# Fitting a minibinder to an NADH-quinone oxidoreductase

The target, all or part of an NADH-quinone oxidoreductase from Coprothermobacter: MSLLPGVEQSKLQRYGLNGEGEREIVDVDVLKLLEFITDFKDVLRFITITAYPEEDRLFMQYHFSYGNWVCSLKLPVPEDKTVPSITPLLPAADWAEREIMDLFDIKFSNHPRPKRLIIPDDAKRGIYLDF

The starting binder, 86 residues long: SKEEKEARKAVKKLRRKIFKKAKELYKLIVNLPDEKKKFFKYLIQQYTQRMLKLVKKYSGNLSYLKHIDKIVDRIFERIYMEIKQQ

In silico complex, binder last:
Amino acid sequence: MSLLPGVEQSKLQRYGLNGEGEREIVDVDVLKLLEFITDFKDVLRFITITAYPEEDRLFMQYHFSYGNWVCSLKLPVPEDKTVPSITPLLPAADWAEREIMDLFDIKFSNHPRPKRLIIPDDAKRGIYLDF
Amino acid sequence: SKEEKEARKAVKKLRRKIFKKAKELYKLIVNLPDEKKKFFKYLIQQYTQRMLKLVKKYSGNLSYLKHIDKIVDRIFERIYMEIKQQ
């Protein structure tokens, strides 16, 4: 029996995940992020996306859960601030991506509804970028 | 000037509000399992730090401080709802 019922251990190992303890954090690039969503969208629960500057670079983390286990994928944001949307694969991410877009001036390519969620239209997008 | 004085008042009030909301959220997670508590501490700290930096950056702009006040409400409500689902 796998450590997470319904989750193939070989799929976890592709990402350096063990499925053990209460939380794991792994670094991903864009390709691994999209592969992860394809592999696990039907078994893991999407929680949210966070974003923060670290030194001279912006990072995002994508957070998922299975029971008491939380998996966080850490993605460095490219210099052009464009990442592919995961919403076409995982509709539950829609609100989180629109929130990040409004707050951090990150563009999500192929997002089906790139509408503002929090900041009024007359406010400058990316108000959080100069932290 | 009068605008600067009003902006300084808004900054003070907004910082107090941010710390108060963060404190209330920290109380909600006290009884969660250790790793869930660590995760929500991370989320609360992340959003708290971001809001405080935003207030500092726009400390001279009353109009943006009013927008930040609304953003603070929405973000802390979102975190509250995530905690409640656990």
């Amino acid at each position: 029996m796998s450590l997470l019922p319904g989750v193939e251990q070989s799929k976890l190992q592709r990402y350096g995940l063990n499925g053990e303890g209460e939380r794991e954090i792994v670094d991903v690039d864009v390709l691994k992020l999209l592969e992860f969503i394809t592999d696990f969208k039907d078994v893991l629960r999407f929680i949210t996306i966070t974003a923060y500057p670290e030194e001279d670079r912006l990072f995002m983390q994508y957070h998922f859960s299975y029971g008491n286990w939380v998996c966080s994928l850490k993605l460095p944001v490219p210099e052009d601030k464009t990442v592919p949307s995961i919403t076409p694969l995982l509709p539950a991410a829609d609100w989180a991506e629109r929130e990040i877009m409004d707050l951090f001036d990150i563009k999500f390519s192929n997002h089906p509804r790139p509408k503002r969620l929090i900041i009024p239209d007359d406010a400058k997008r990316g108000i959080y970028l100069d932290f | 000037s009068k605008e600067e004085k009003e902006a300084r008042k808004a900054v003070k009030k907004l910082r107090r509000k941010i710390f108060k909301k963060a404190k209330e959220l920290y109380k909600l997670i006290v009884n969660l399992p250790d790793e869930k508590k660590k995760f929500f501490k991370y989320l609360i700290q992340q959003y708290t730090q971001r809001m405080l930096k935003l207030v500092k950056k726009y400390s001279g702009n009353l109009s943006y401080l009013k927008h930040i006040d609304k953003i603070v409400d929405r973000i802390f409500e979102r975190i509250y709802m995530e905690i409640k689902q656990q």

The binder's second and third helices face the target. The site includes a sheet bearing target I47, H63 and V70, a helix bearing W95, E99 and F104, and a stretch near the C-terminus from L117 to F131.

Every structure and outcome here is a computer prediction, not an experimental measurement. Each mutant is made from the incumbent, the best design so far, and compared with it.

## Along the second helix

Binder K53 rests against target F131. What does K53R do?

The mutant ranks higher and becomes the incumbent. R53 keeps the positive charge but finds no consistent partner on the target in this model, so the contacts leave the gain unexplained.

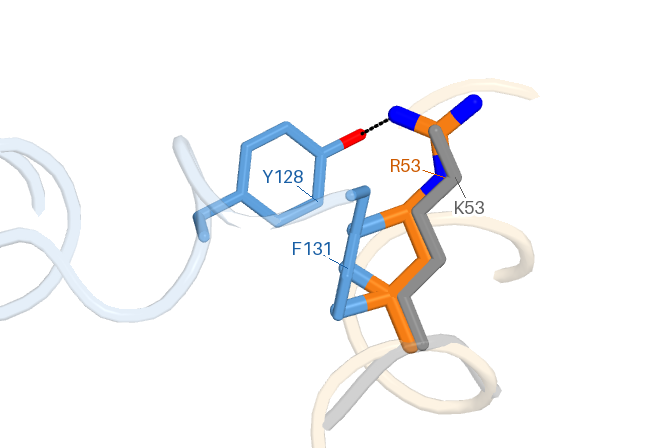
K53R near target Y128 and F131, with the old binder overlaid on the new pose, the old side chain gray, the new one orange and target residues blue. In every panel, a dashed line is a polar contact in that particular model; a bond that most other predictions lack is treated as absent in the text.

Binder R50 lies against target L103 and F104, and binder L54 against target L103 and I127. How does R50F+L54M fare?

It is predicted to impair binding and is dropped. The binder can no longer be placed reliably. Hydrophobic neighbors do not guarantee room for a rigid ring, but either change could be responsible.

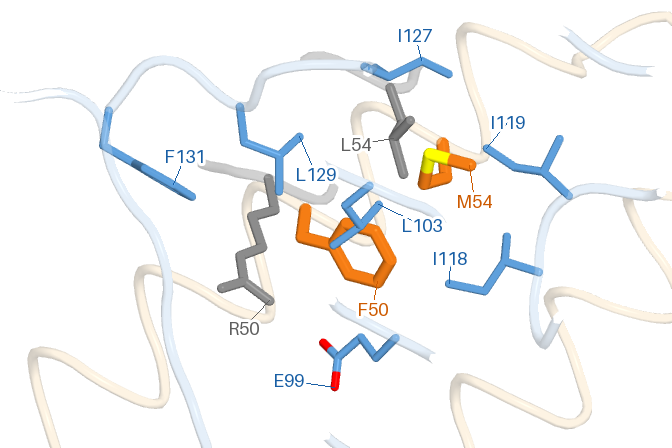
R50F+L54M among target E99, L103, I118, I119, I127, L129 and F131.

Binder E35 touches target E22 and hydrogen-bonds to it through the backbone. What follows from E35F?

The modelled interface deteriorates, and E35 stays. With no trustworthy pose to inspect, one can only suggest that a bulky ring suits this charged edge poorly.

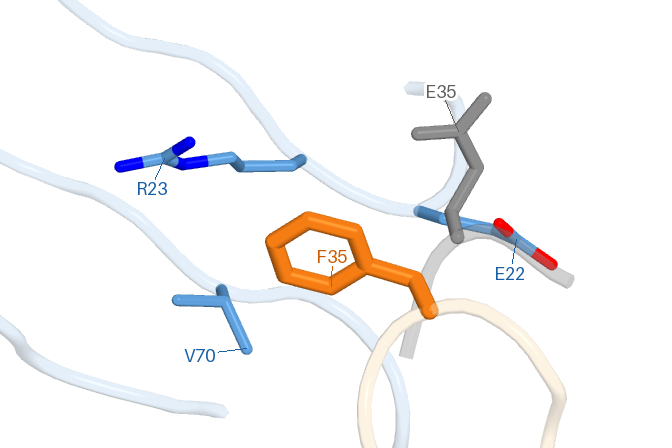
E35F beside target E22, R23 and V70.

Binder R50 still lies against target L103 and F104. What happens with R50N alone?

This change is predicted to improve binding and is kept. N50 hydrogen-bonds to the backbone of target A51 and touches target L129. Elsewhere, binder K38 gains a salt bridge to target E22, binder P33 meets target N68, and binder L43 meets target T48. A short amide probably lets the helix settle better than a large side chain does, while also satisfying a backbone group.

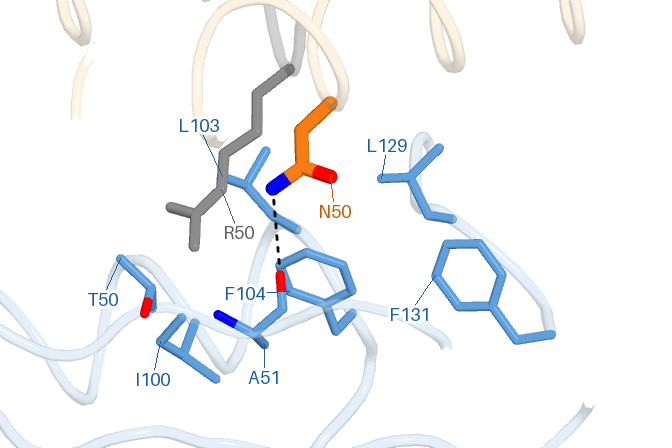
R50N amid target T50, A51, I100, L103, F104, L129 and F131.

Binder F39 nestles among target R23, I47, H63 and V70. Where does F39V rank?

Lower, so F39 remains. Valine retains target R23 and V70 but loses I47 and H63, apparently too short to span the patch. The hydrogen bond from binder Y42 to target T50 and the salt bridge from binder E82 to target R45 also disappear.

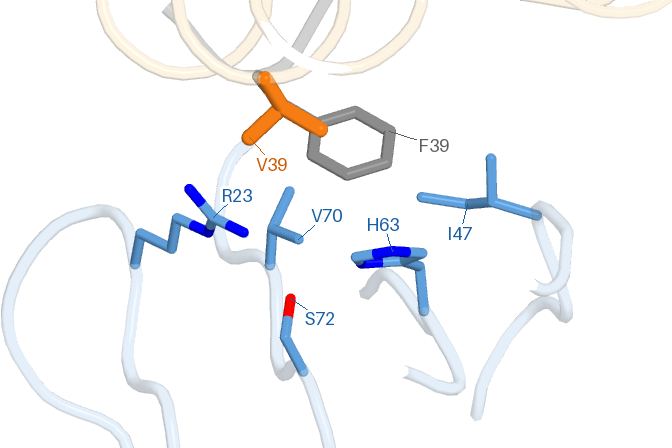
F39V facing target R23, I47, H63, V70 and S72.

## From the C-terminal stretch to R45

Binder K57 forms a salt bridge with target D130 and a hydrogen bond to the backbone of target Y128, while binder Y64 leans on target I127. What is the effect of K57R+Y64R?

The ranking hardly moves, and the incumbent stands. R57 reproduces both of lysine's interactions, as another long cation might. R64 gives up target I127 and only grazes K124, which suggests the tyrosine's contact is dispensable at this stage.

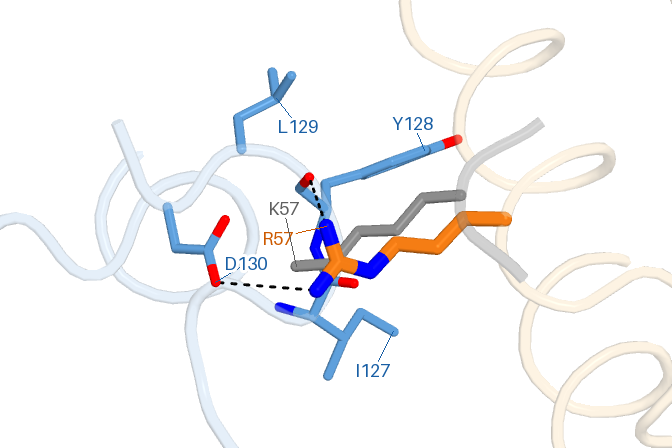
K57R with target I127, Y128, L129 and D130.

With binder K57 still tied to target D130 and Y128, how does K57F compare?

It ranks far lower and is discarded. The binder's placement becomes uncertain. Phenylalanine offers neither a charge nor a side-chain hydrogen-bond donor, so the likely lesson is that this pose needs what lysine and arginine share.

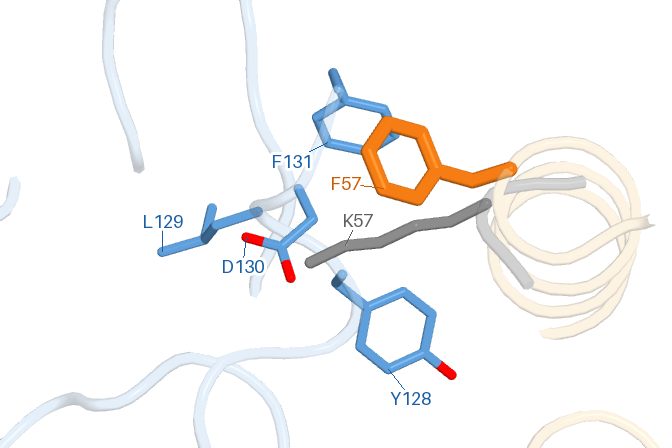
K57F near target Y128, L129, D130 and F131.

Binder R78 lies against target W95, hydrogen-bonds to target T48 and pairs with target E99. What does R78Y bring?

The modelled interface deteriorates, so R78 is retained. Tyrosine keeps target W95, touches I47 and hydrogen-bonds to the backbone of F46 and I47. These additions seem not to repay the lost salt bridge and T48 bond. Binder K36 also loses its hydrogen bond to the backbone of target G67.

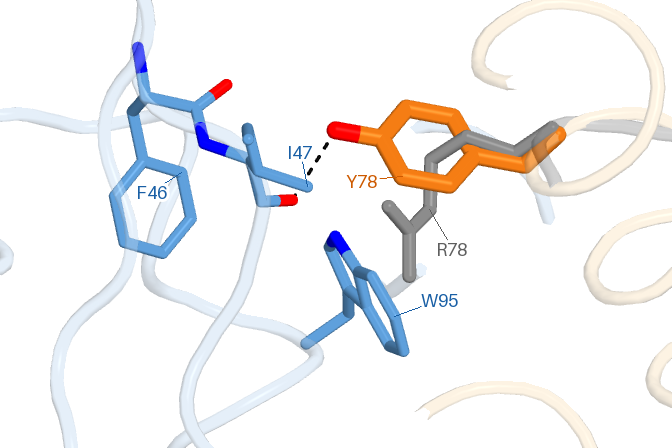
R78Y with target F46, I47 and W95, the old binder overlaid on the new pose.

Binder Q85 hydrogen-bonds to target R45. What comes of Q85E?

Predicted binding is essentially unchanged, and Q85 stays. E85 makes a salt bridge with target R45, and binder R78 now also rests against target E99. Near the helix end, water may screen the charge pair enough that it offers little over a neutral hydrogen bond.

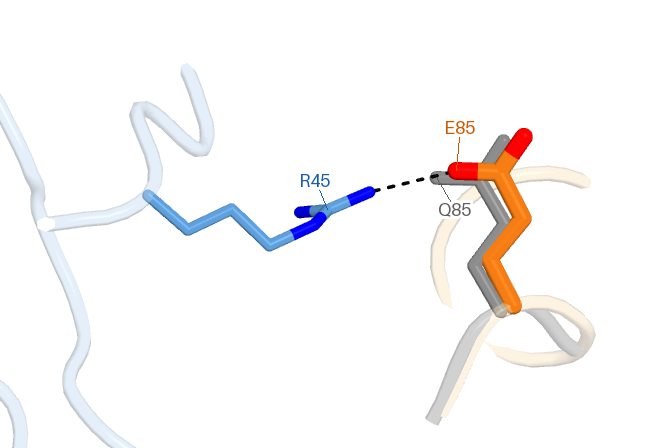
Q85E next to target R45.

## The sheet and the flanking loops

Binder K36 touches target N68 and V70 and hydrogen-bonds to the backbone of G67. Binder R53 by now contacts target P53 and F131. How does K36N+R53W do?

The pair is predicted to impair binding severely and is rejected. N36 retains only target N68, which binder P33 no longer reaches. W53 spreads over target I127, Y128, D130 and F131, so a wider footprint need not mean a better design. The cause could be lost reach at 36, the bulky ring at 53, or the removal of positive charge at both.

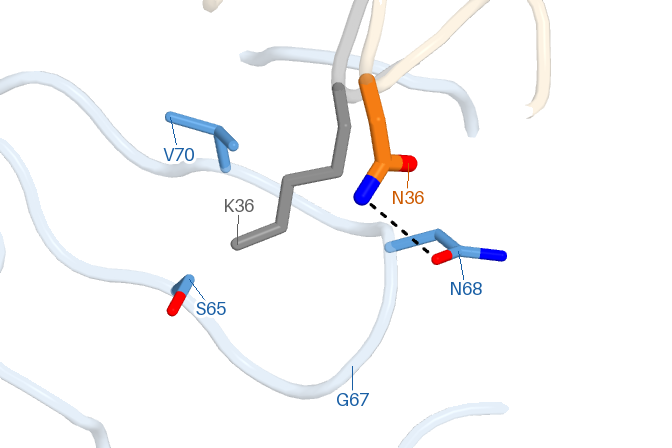
K36N near target S65, G67, N68 and V70.

Binder F39 remains among target R23, I47, H63 and V70. What happens with F39W?

The mutant ranks much lower, leaving the incumbent in place. Tryptophan touches the same residues, but the binder moves: its K36 exchanges target G67 and V70 for E22 and the backbone of N68, and its P33 leaves target N68. Taken with valine's result, this suggests a patch sized for phenylalanine.

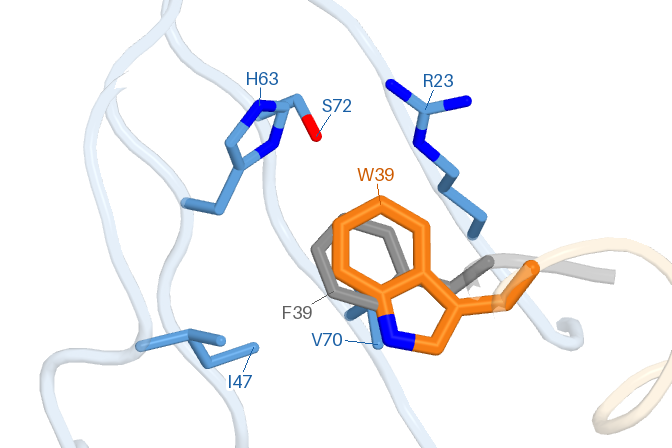
F39W against target R23, I47, H63, V70 and S72.

Binder H67 touches target I127, and binder I71 touches target I118 and I119. What does H67L+I71V do?

The modelled interface improves, making this the incumbent. L67 keeps target I127, while V71 keeps only I118. Leucine may suit a nonpolar neighbor better than histidine does, and valine may ease crowding, but their contributions cannot be separated.

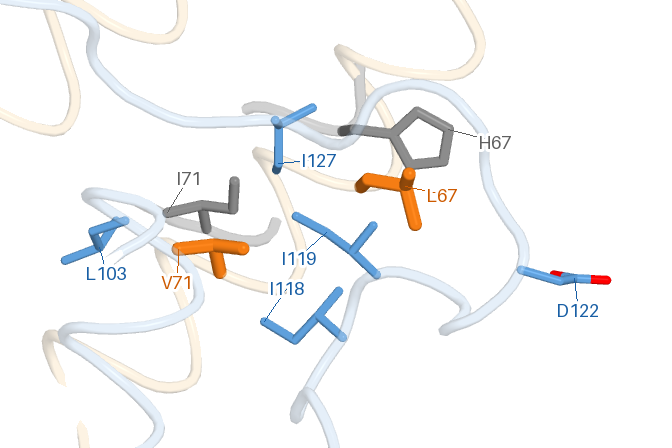
H67L+I71V near target L103, I118, I119, D122 and I127.

Binder F39 occupies its usual patch around target I47 and H63. Binder E82 touches target I47 too and forms a salt bridge with R45. How does F39Y+E82S compare?

It ranks far lower and is set aside. No dependable binding arrangement emerges. Burying tyrosine's hydroxyl could be costly, as could losing the salt bridge, and neither change is tested alone.

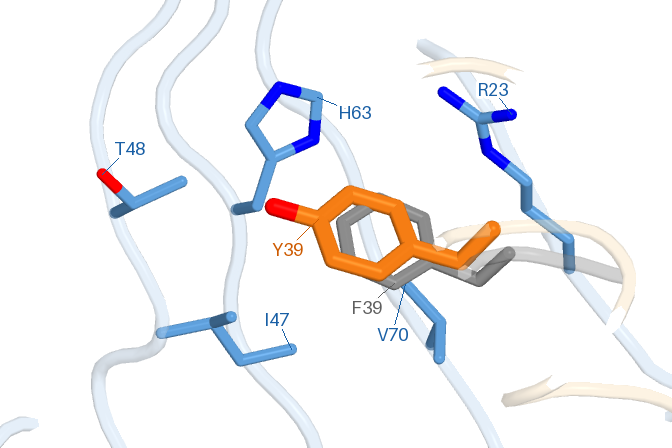
F39Y with target R23, I47, T48, H63 and V70.

Binder E35 now touches target G21 and E22, and binder R74 touches target L117. What results from E35A+R74K?

The mutant ranks level with the incumbent, which is retained. The binder repositions, with A35 meeting target E22 and N68, and K74 meeting target I118. Binder D34 gains a backbone hydrogen bond to target N68 but approaches the similarly charged E22, and binder Y42 loses its bond to target T50. Gains and losses may cancel. Since alanine is tolerated here, the earlier trouble with E35F probably reflects the ring more than the missing acid.

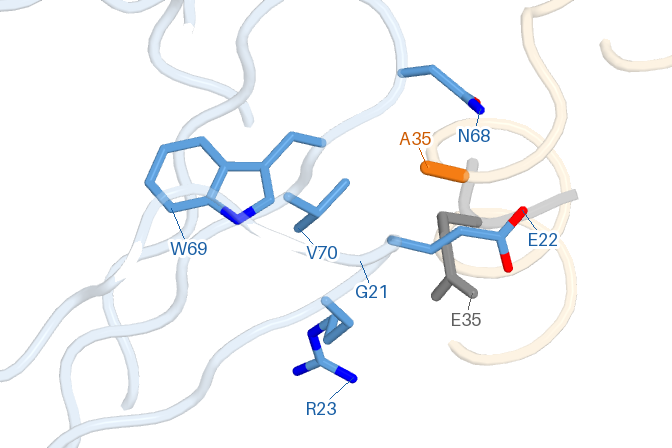
E35A beside target G21, E22, R23, N68, W69 and V70.

## Across the second helix

Binder K36 hydrogen-bonds with target G67 and N68 through backbone groups and touches target V70. Binder K57 still engages target Y128 and D130. Where does K36F+K57L land?

The modelled interface deteriorates sharply, and neither change is kept. F36 touches target G67, N68 and V70 without the hydrogen bonds, while L57 has no lasting partner. Binder N50 and L54 lose target L129, and binder Y58 loses target G126, though binder Y47 gains a bond to target T48. The K57F result makes the lost cation at 57 a plausible cause, without clearing F36.

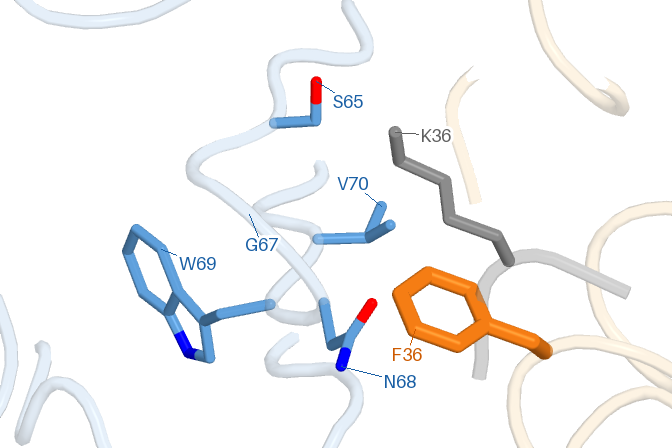
K36F near target S65, G67, N68, W69 and V70.

Binder K36 has those same contacts with target G67, N68 and V70, and binder L43 rests on target T48. What does K36I+L43K do?

It is predicted to improve binding and takes over as incumbent. K43 forms a salt bridge with target E99 and hydrogen-bonds to target T48 and the backbone of I49. The binder slides into a different position, with its I36 and F40 against target I47 and its E35 against target R23 and V70. Binder Y42 releases target T50 and H63, and binder P33 releases target N68. A new polar anchor and better nonpolar coverage plausibly outweigh those losses, though neither change can claim the credit alone.

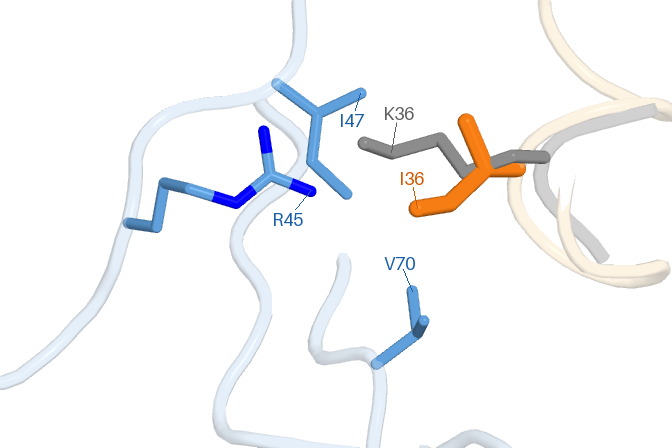
K36I with target R45, I47 and V70, the old binder overlaid on the new pose.

## The assembled interface

This last incumbent is the best design overall, carrying K36I+L43K+R50N+K53R+H67L+I71V. It ranks far above the start, and its interface is predicted with confidence.

Its sequence: SKEEKEARKAVKKLRRKIFKKAKELYKLIVNLPDEIKKFFKYKIQQYTQNMLRLVKKYSGNLSYLKLIDKVVDRIFERIYMEIKQQ

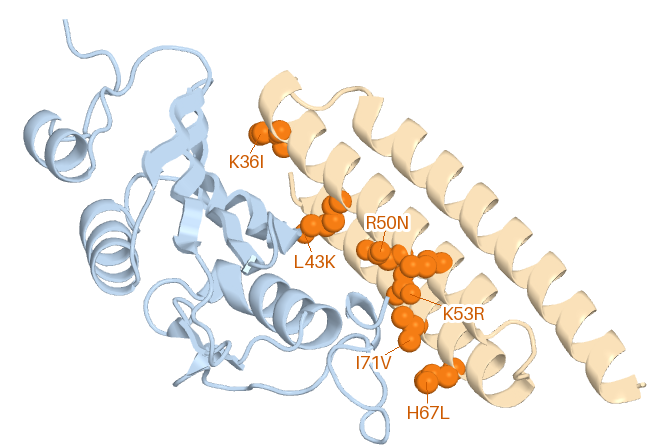
The final complex, with the target pale blue, the binder pale orange and side chains that differ from the start as orange spheres.

## What this target wants

On the sheet, the predictions favor phenylalanine at binder 39, set among target R23, I47, H63 and V70, with binder I36 and F40 also covering target I47. Both a smaller and a larger side chain at 39 rank lower.

Around target E99, they favor long cations. Binder K43 and R78 each pair with it, and R78 also lies against target W95. Binder Y47 hydrogen-bonds to target E99 and covers L103, F104 and Y128.

Toward the C-terminal stretch, they favor a compact amide at binder 50 and arginine at 53, which ends up hydrogen-bonded to the backbone of target Y128. Aliphatic binder L67, V71 and I75 meet the surface around target I118 to P120. Lysine or arginine is preferred at binder 57 in the earlier poses, although its salt bridge to target D130 is absent from the final model.

The predictions discourage aromatic replacements at binder 35, 57 and 78. Rings at 36, 50 and 53 are also suspect, but appear only in paired changes. Throughout, they favor suitable size and satisfied polar groups over simply touching more of the target.